Side-chain swaps in a nanobody against a DUF2251 domain-containing protein

The binding site on this DUF2251 domain-containing protein posed a mixed chemical problem. Tyrosines and aliphatic side chains lay among aspartates and glutamates, so a binder had to cover nonpolar surface while accommodating charges that are costly to take out of water. Every structure and binding effect described here was computed, and none was measured.

The target sequence was: MQSLLFTPGDAYLAADSSTYPWYVVFEDEGVAAYFYACDRTRGTDDDAIVDAMLVYNVSSLRDPEKQRLASIQWSRDGMQAVMYLDGVAQGLFDFAKRIGSCRLDFPNFMAAQGETWRQSSHAWDDEALRTFESGLYAEPAN

The starting nanobody was: QVQLQESGGGLVQPGGSLRLSCAASGTSSLYGGVGWYRQAPGKERELVASIGIMGNLRYAESVEGRFTISRDNVKNTLYLQMNSLKPEDTAMYYCRDKYYNSWGQGTQVTVSS

In silico complex, binder last:
């Protein structure tokens, strides 16, 4: 698990998967904060992004000066990632299925690319989250 | 890992210009969020300019219109063009790679008549 203690308005937390080529980024650039799914084989910067979901708008936060804890957890197989804000899951990426699940149901505005996650609806999926979290504590199969 | 080295600082008169460079070396390329921060004596380090993962540019209000951040991905180098410099721009300037959470050692900019 990778974590960042931050005040809304300037934050960046990246986490590599144990499974190439995936990584994720949480970024707050001052107006809005997003959680990004990235494919290292597509390039750097915005070229790497395959899916993106809103975490919050800075102007909509109740206590914008309050420090928050961002955390990113990968599944054991490195094919799923969840971003948490103060312990509450905000989004899940499933790299095998190529879908995102967003707590805010934020629409997939990046669906224009033919080789990207065009079928990622961002619909929130509590069962997917529960399955992910259960898998973190299971003993490894040998 | 990434090593960052700033250069281009110095002493300049008000109204002058400087161009800061930040060279990234080691085994990695810059993968997104990069920026320039500065720290004046007795103050907290503050964001000056950044390039987000989507390529969007952000500037501190105090430097907008005077400073320009840019990146050369071939040379793996981040730049800060600083024009119309003012005494309040005096600070140690740091390059940051947000992906690796890495900082350069800094380059001093001093604006004094």

Residues are numbered sequentially along each chain, not by an antibody scheme. In the starting model, the nanobody met the target through Tyr31 and Gly32 in CDR1, Ile53, Met54 and Arg58 in CDR2, Lys98 and Tyr99 in CDR3, and the framework residues Tyr37 and Arg71. Each round applied script-chosen swaps to the running best, initially this design.

In round 1, the predicted interaction between the target and the Arg58Ala variant suffered badly. The CDR2 arginine had hydrogen-bonded to the backbone of target Gly9 and rested against Glu29. Alanine has neither the reach nor the polar tip for this, which probably explained why the variant could not be placed reliably.

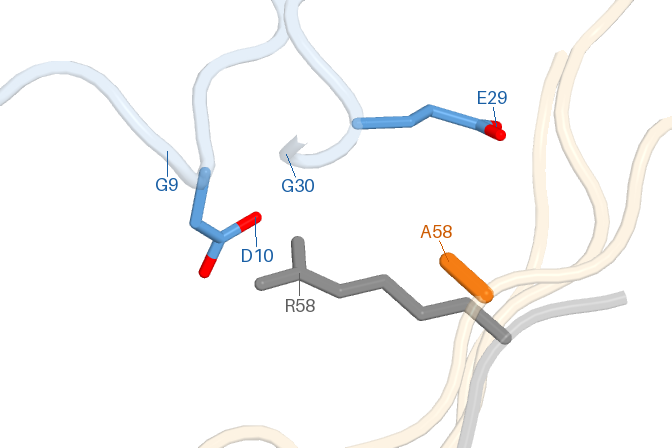
Arg58Ala near target Gly9 and Glu29, with the old side chain in gray, the new one in orange and target residues in blue. Throughout, dashed lines are the polar contacts of just the one model drawn; a bond that most other predictions lack is treated as absent in the text.

Round 2 put Gly52Arg on the binder, and predicted affinity fell sharply relative to the running best. This CDR2 glycine had only grazed target Glu27. The variant gave no trustworthy complex, so there may have been too little room for arginine, despite the acids nearby.

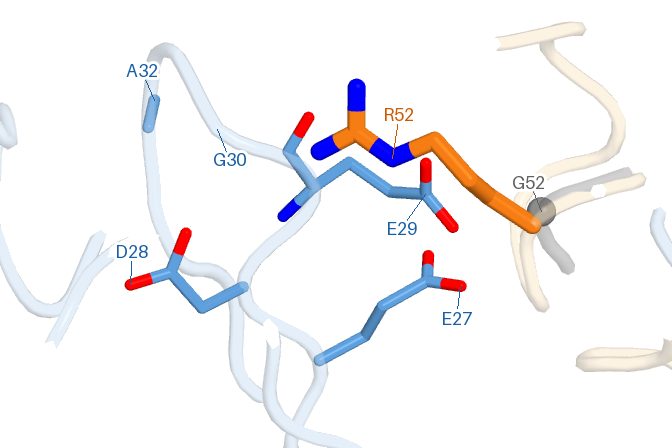
Gly52Arg, overlaid on the earlier pose, near target Glu27, Asp28 and Glu29.

In round 3, grafting Lys98Tyr + Tyr99Met onto the running best greatly loosened its modelled grip. In CDR3, Lys98 had formed a salt bridge with target Asp10 and leaned on Tyr12. Binder Tyr99 had lain against target Ala14, Asp16 and Tyr23, hydrogen-bonding to Asp16 and Arg40. No clear binding mode remained, and neither swap could be singled out.

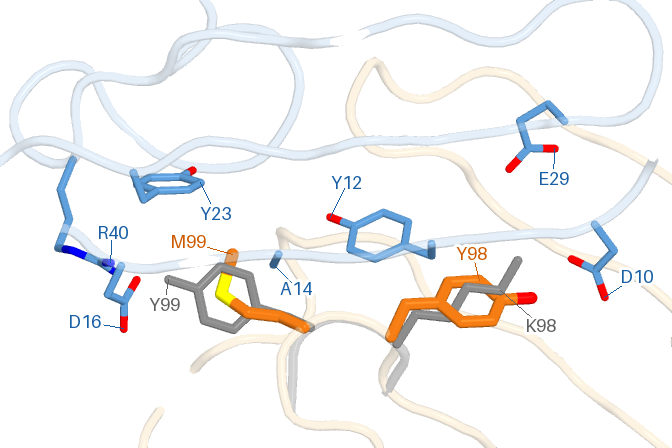
Lys98Tyr + Tyr99Met, overlaid on the earlier pose, near target Asp10, Tyr12, Asp16 and Arg40.

In round 4, the predicted effect of Gly33Ile + Ile53Thr on binding was a large reduction. Binder Gly33, in CDR1, had just brushed target Tyr12. Binder Ile53 had nestled among target Val25, Glu27, Tyr36, Asp45 and Ile49, its backbone hydrogen-bonded to Glu27 and Asp46. The variant's placement was uncertain, and either crowding at 33 or lost nonpolar surface at 53 could have been responsible.

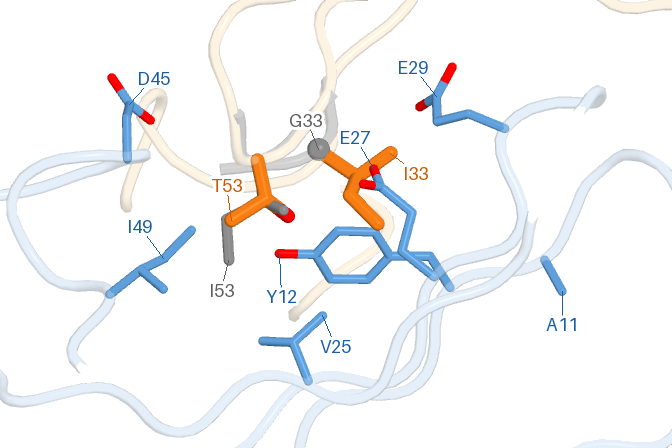
Gly33Ile + Ile53Thr, overlaid on the earlier pose, near target Tyr12, Val25 and Ile49.

In round 5, the computed interaction between the target and the Gly32Glu variant benefited. The CDR1 glycine had offered only a backbone hydrogen bond to target Asp45. Glutamate kept it, added a backbone bond to Tyr12, and both touched and hydrogen-bonded to Tyr23. Having a tyrosine partner may have made an acid acceptable on this acidic surface. The swap was carried forward.

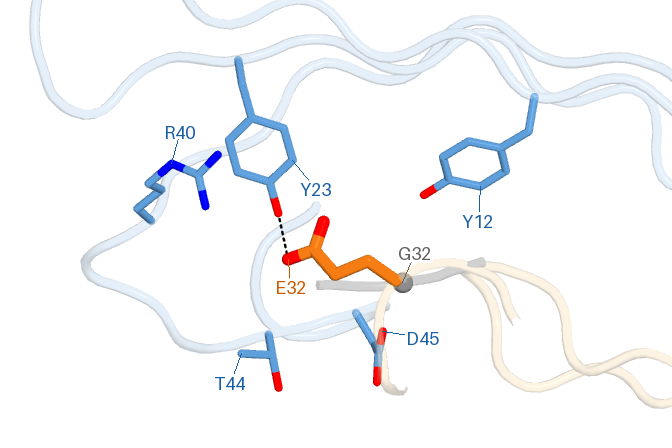
Gly32Glu near target Tyr12, Tyr23 and Asp45.

Round 6 put Gly33Ser + Ile53Leu on the binder, and predicted affinity decreased. Ser33 met target Tyr12 more fully than glycine had and hydrogen-bonded to Glu27, while Leu53 kept the contacts of isoleucine except that with Asp45. Binder Met54 also reached target Phe109, and binder Arg71 and Asn73 made new contacts with Asp45. With so much gained, the contacts did not explain the decline.

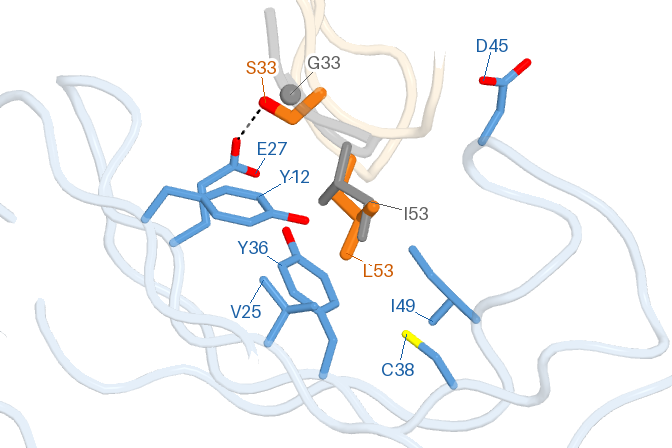
Gly33Ser + Ile53Leu near target Tyr12, Glu27, Tyr36 and Asp45.

In round 7, grafting Tyr99Asp onto the running best severely loosened its predicted grip. The binder's tyrosine had covered target Tyr12, Ala14 and Tyr23 and bonded to Asp16 and Arg40. No dependable complex emerged, plausibly because aspartate removed the ring and brought a like charge toward Asp16.

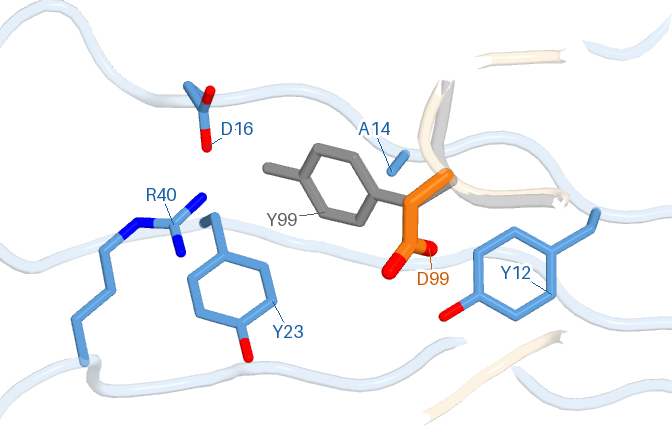
Tyr99Asp, overlaid on the earlier pose, near target Asp16, Tyr23 and Arg40.

In round 8, the effect of Glu32Thr + Ile53Tyr on modelled binding was a steep reduction. Binder Glu32 had engaged target Tyr12, Tyr23 and Asp45, and Ile53 had fitted against the nonpolar patch of Val25, Tyr36 and Ile49. The variant found no convincing position. Tyrosine may have been too bulky there, though this round alone could not separate the swaps.

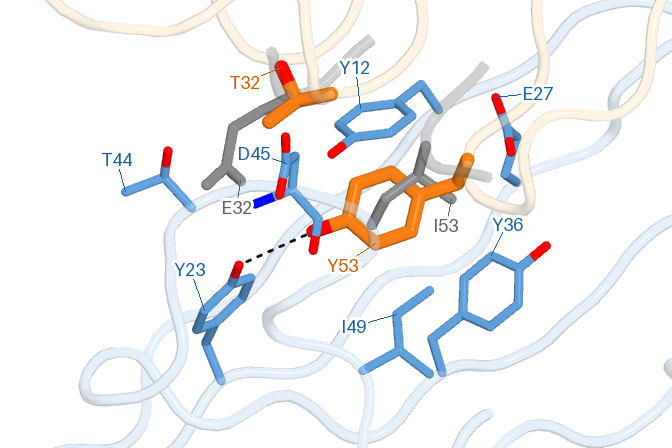
Glu32Thr + Ile53Tyr near target Tyr23, Tyr36, Asp45 and Ile49.

In round 9, the predicted interaction between the target and the Tyr99Ile variant suffered heavily. Isoleucine is nonpolar, but it lacks the flat ring that had lain on target Ala14 and Tyr23 and the hydroxyl for bonding to Asp16 and Arg40. The complex became ill-defined, suggesting that hydrophobicity alone was insufficient here.

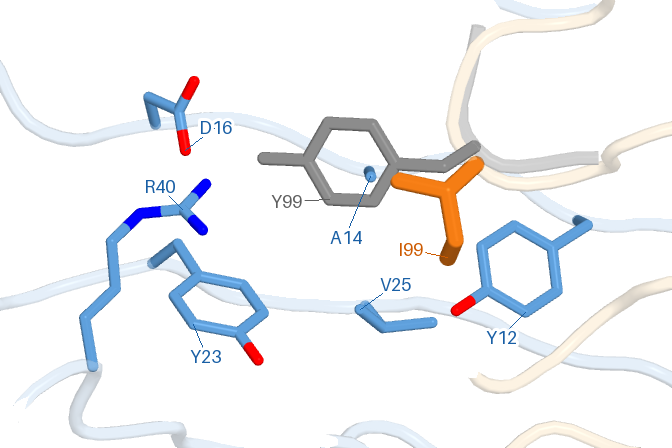
Tyr99Ile, overlaid on the earlier pose, near target Ala14, Asp16 and Tyr23.

Round 10 put Arg58Asn + Lys98Phe on the binder, and computed affinity dropped far below that of the running best. Arg58 had bonded to the backbone of target Gly9 and Glu29, and Lys98 had paired with Asp10. No reliable arrangement was found. Removing positive charge beside these acidic loops was a likely cause, with each swap's share unknown.

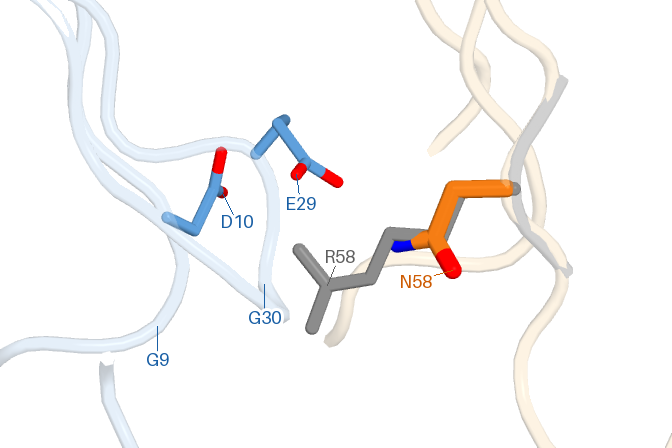
Arg58Asn, overlaid on the earlier pose, near target Gly9, Asp10 and Glu29.

In round 11, grafting Glu32Thr onto the running best left its predicted grip about unchanged. Threonine gave up target Tyr23 but kept the backbone bond to Tyr12, bonded to the Thr44 backbone and rested on Asp45. Some polar contacts elsewhere lapsed, including the salt bridge from binder Arg71 to target Asp45. Glu32 stayed, although its bond to Tyr23 appeared replaceable. The result also pointed to Ile53Tyr as the main liability in round 8.

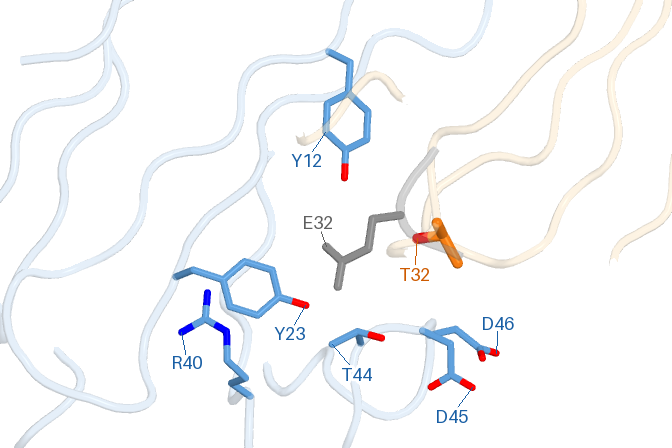
Glu32Thr near target Tyr12, Tyr23, Thr44 and Asp45.

In round 12, the predicted effect of Ile53Met on binding, judged against the running best, was a reduction. Methionine retained the contacts of isoleucine and also pressed against target Tyr12 and Glu27, while binder Met54 traded target Ile49 for Phe109. The contacts gave no clear reason, though ordering a more flexible side chain may have carried a cost.

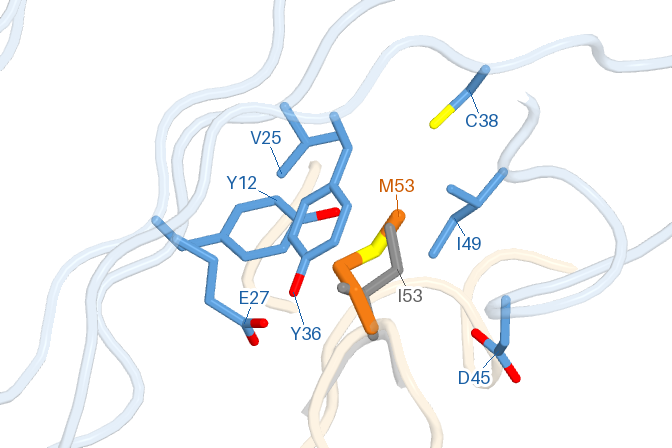
Ile53Met near target Tyr12, Val25, Tyr36 and Ile49.

In round 13, the modelled interaction between the target and the Gly52Ser + Met54Arg variant benefited. Where glycine had scarcely reached target Glu27, Ser52 touched and hydrogen-bonded to Glu29. Arg54 kept methionine's contact with target Tyr36 but lost Ile49. Hydrogen bonds from binder Glu32 to target Asp45 and from binder Arg58 to target Glu29 also disappeared. A small hydroxyl-bearing residue and an added positive charge plausibly suited this acidic region, but neither was tested alone. Both swaps were carried forward.

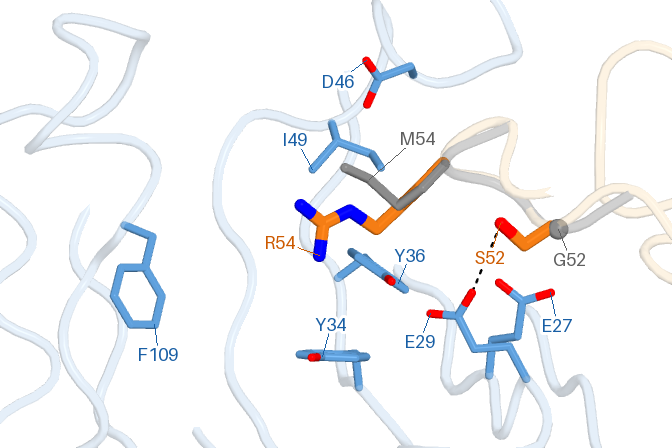
Gly52Ser + Met54Arg near target Glu27, Glu29, Tyr36 and Ile49.

Round 14 put Tyr31Arg on the binder, and predicted affinity increased relative to the running best. Both the old and the new CDR1 residue simply lay against target Thr44, so the contacts did not account for the gain. Longer-range attraction to acids such as target Asp45 was one possibility. The swap was kept.

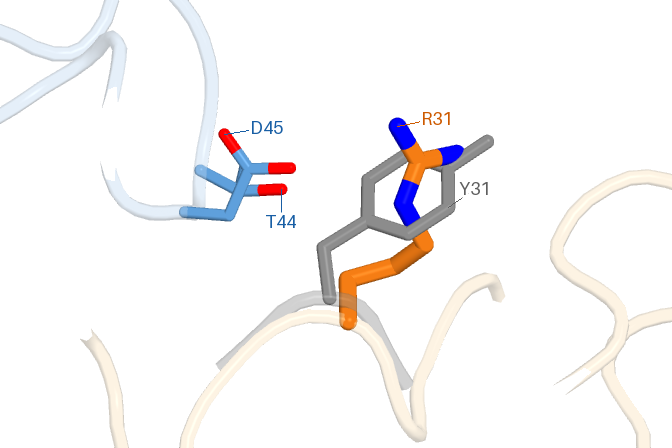
Tyr31Arg near target Thr44 and Asp45.

In round 15, grafting Ile53Leu onto the running best left its computed grip essentially unchanged. Leucine covered the same target Val25, Tyr36 and Ile49 and kept the backbone bond to Glu27, losing that to Asp46. Ile53 was retained. This tolerance cast suspicion on Gly33Ser in round 6, although the surrounding binder had changed since then.

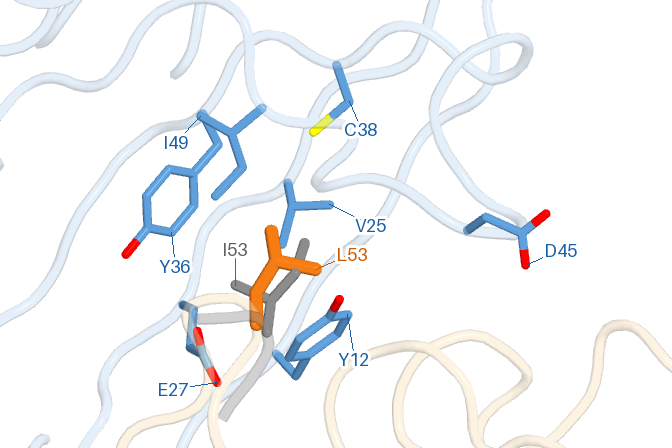
Ile53Leu near target Val25, Glu27, Tyr36 and Ile49.

In round 16, the effect of Ile53Tyr + Arg58His on predicted binding was a large reduction. Binder Ile53 had occupied the nonpolar patch, and Arg58 had spanned target Gly9 and Glu29. The variant had no credible docked position. An oversized ring at 53 and a shorter, mostly neutral residue at 58 were both plausible causes, in keeping with earlier rounds.

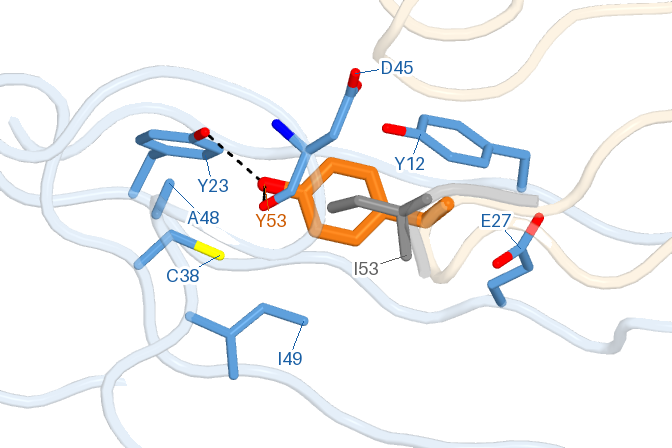
Ile53Tyr near target Tyr12, Glu27, Asp45 and Ile49.

In round 17, the predicted interaction between the target and the Tyr99Phe variant suffered. Phenylalanine still sat on target Ala14 and Tyr23 and also met Tyr12, while binder Ile53 gained contact with target Asp45. However, the hydrogen bonds to Asp16 and Arg40 vanished with the hydroxyl. The loss was milder than with aspartate or isoleucine, suggesting that ring and hydroxyl each contributed.

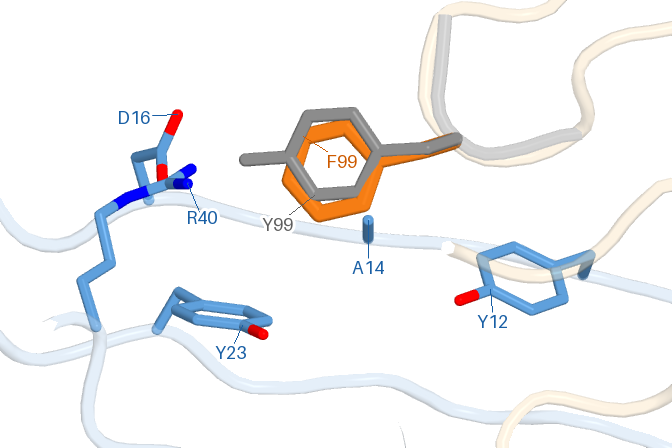
Tyr99Phe near target Ala14, Asp16, Tyr23 and Arg40.

Round 18 put Lys98Leu on the binder, and modelled affinity decreased greatly. Leucine might have replaced lysine's packing against target Tyr12, but not its salt bridge with Asp10, and the complex could no longer be modelled with confidence. This single swap suggested that the charge mattered, consistent with rounds 3 and 10.

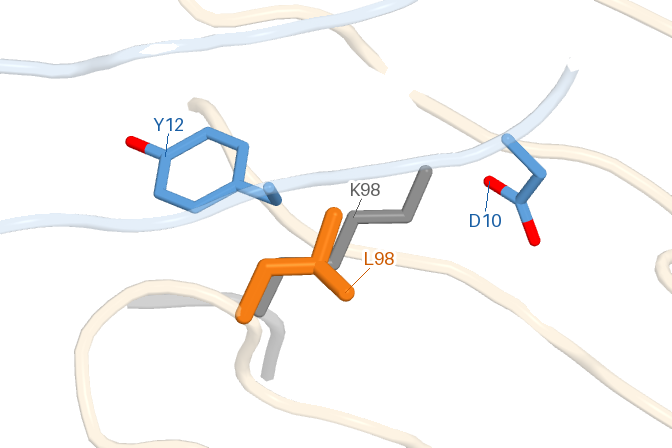
Lys98Leu near target Asp10 and Tyr12.

The best design overall came from round 14 and carried Tyr31Arg + Gly32Glu + Gly52Ser + Met54Arg. It was predicted to bind far better than the start, with a confidently modelled interface. In its final model, binder Arg54 formed a salt bridge with target Glu29, lay against Tyr34 and Tyr36, and hydrogen-bonded to Tyr36. Binder Ser52, Asn56 and Arg58 also gathered around Glu29, while framework Tyr37 kept its hydrogen bond to target Asp10.

Its sequence was: QVQLQESGGGLVQPGGSLRLSCAASGTSSLREGVGWYRQAPGKERELVASISIRGNLRYAESVEGRFTISRDNVKNTLYLQMNSLKPEDTAMYYCRDKYYNSWGQGTQVTVSS

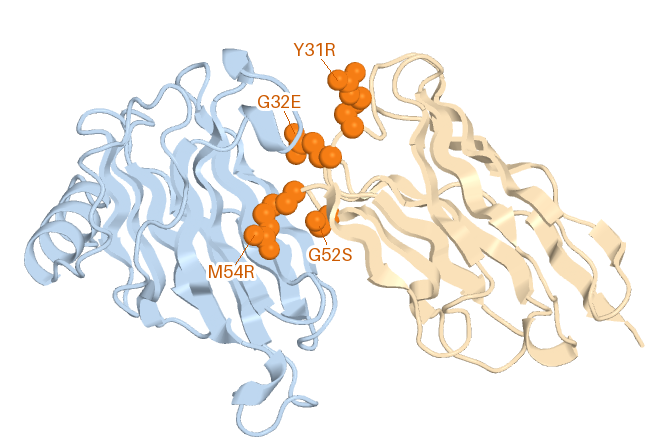
The whole final complex, with the target in pale blue, the binder in pale orange and the side chains that differ from the start as orange spheres.

Overall, the predictions favored an interface carried by binder positions 53, 58, 98 and 99. Position 53 did best with a branched aliphatic residue, isoleucine or leucine, against target Val25, Tyr36 and Ile49. Arginine was preferred at 58 for target Gly9 and Glu29, lysine at 98 for Asp10, and tyrosine at 99, with its ring on Ala14 and Tyr23 and its hydroxyl toward Asp16 and Arg40. Around this core, the models favored arginine at 31, glutamate or threonine at 32, and serine at 52 together with arginine at 54.

The predictions argued against removing the positive charge at 58 or 98, replacing the tyrosine at 99, or putting methionine or tyrosine at 53. Replacements for Gly33, and threonine at 53, fared poorly but were tried only alongside other swaps. Despite the site's acidity, the predicted value of extra positive charge depended on its position: arginine was favored at 31 and strongly disfavored at 52.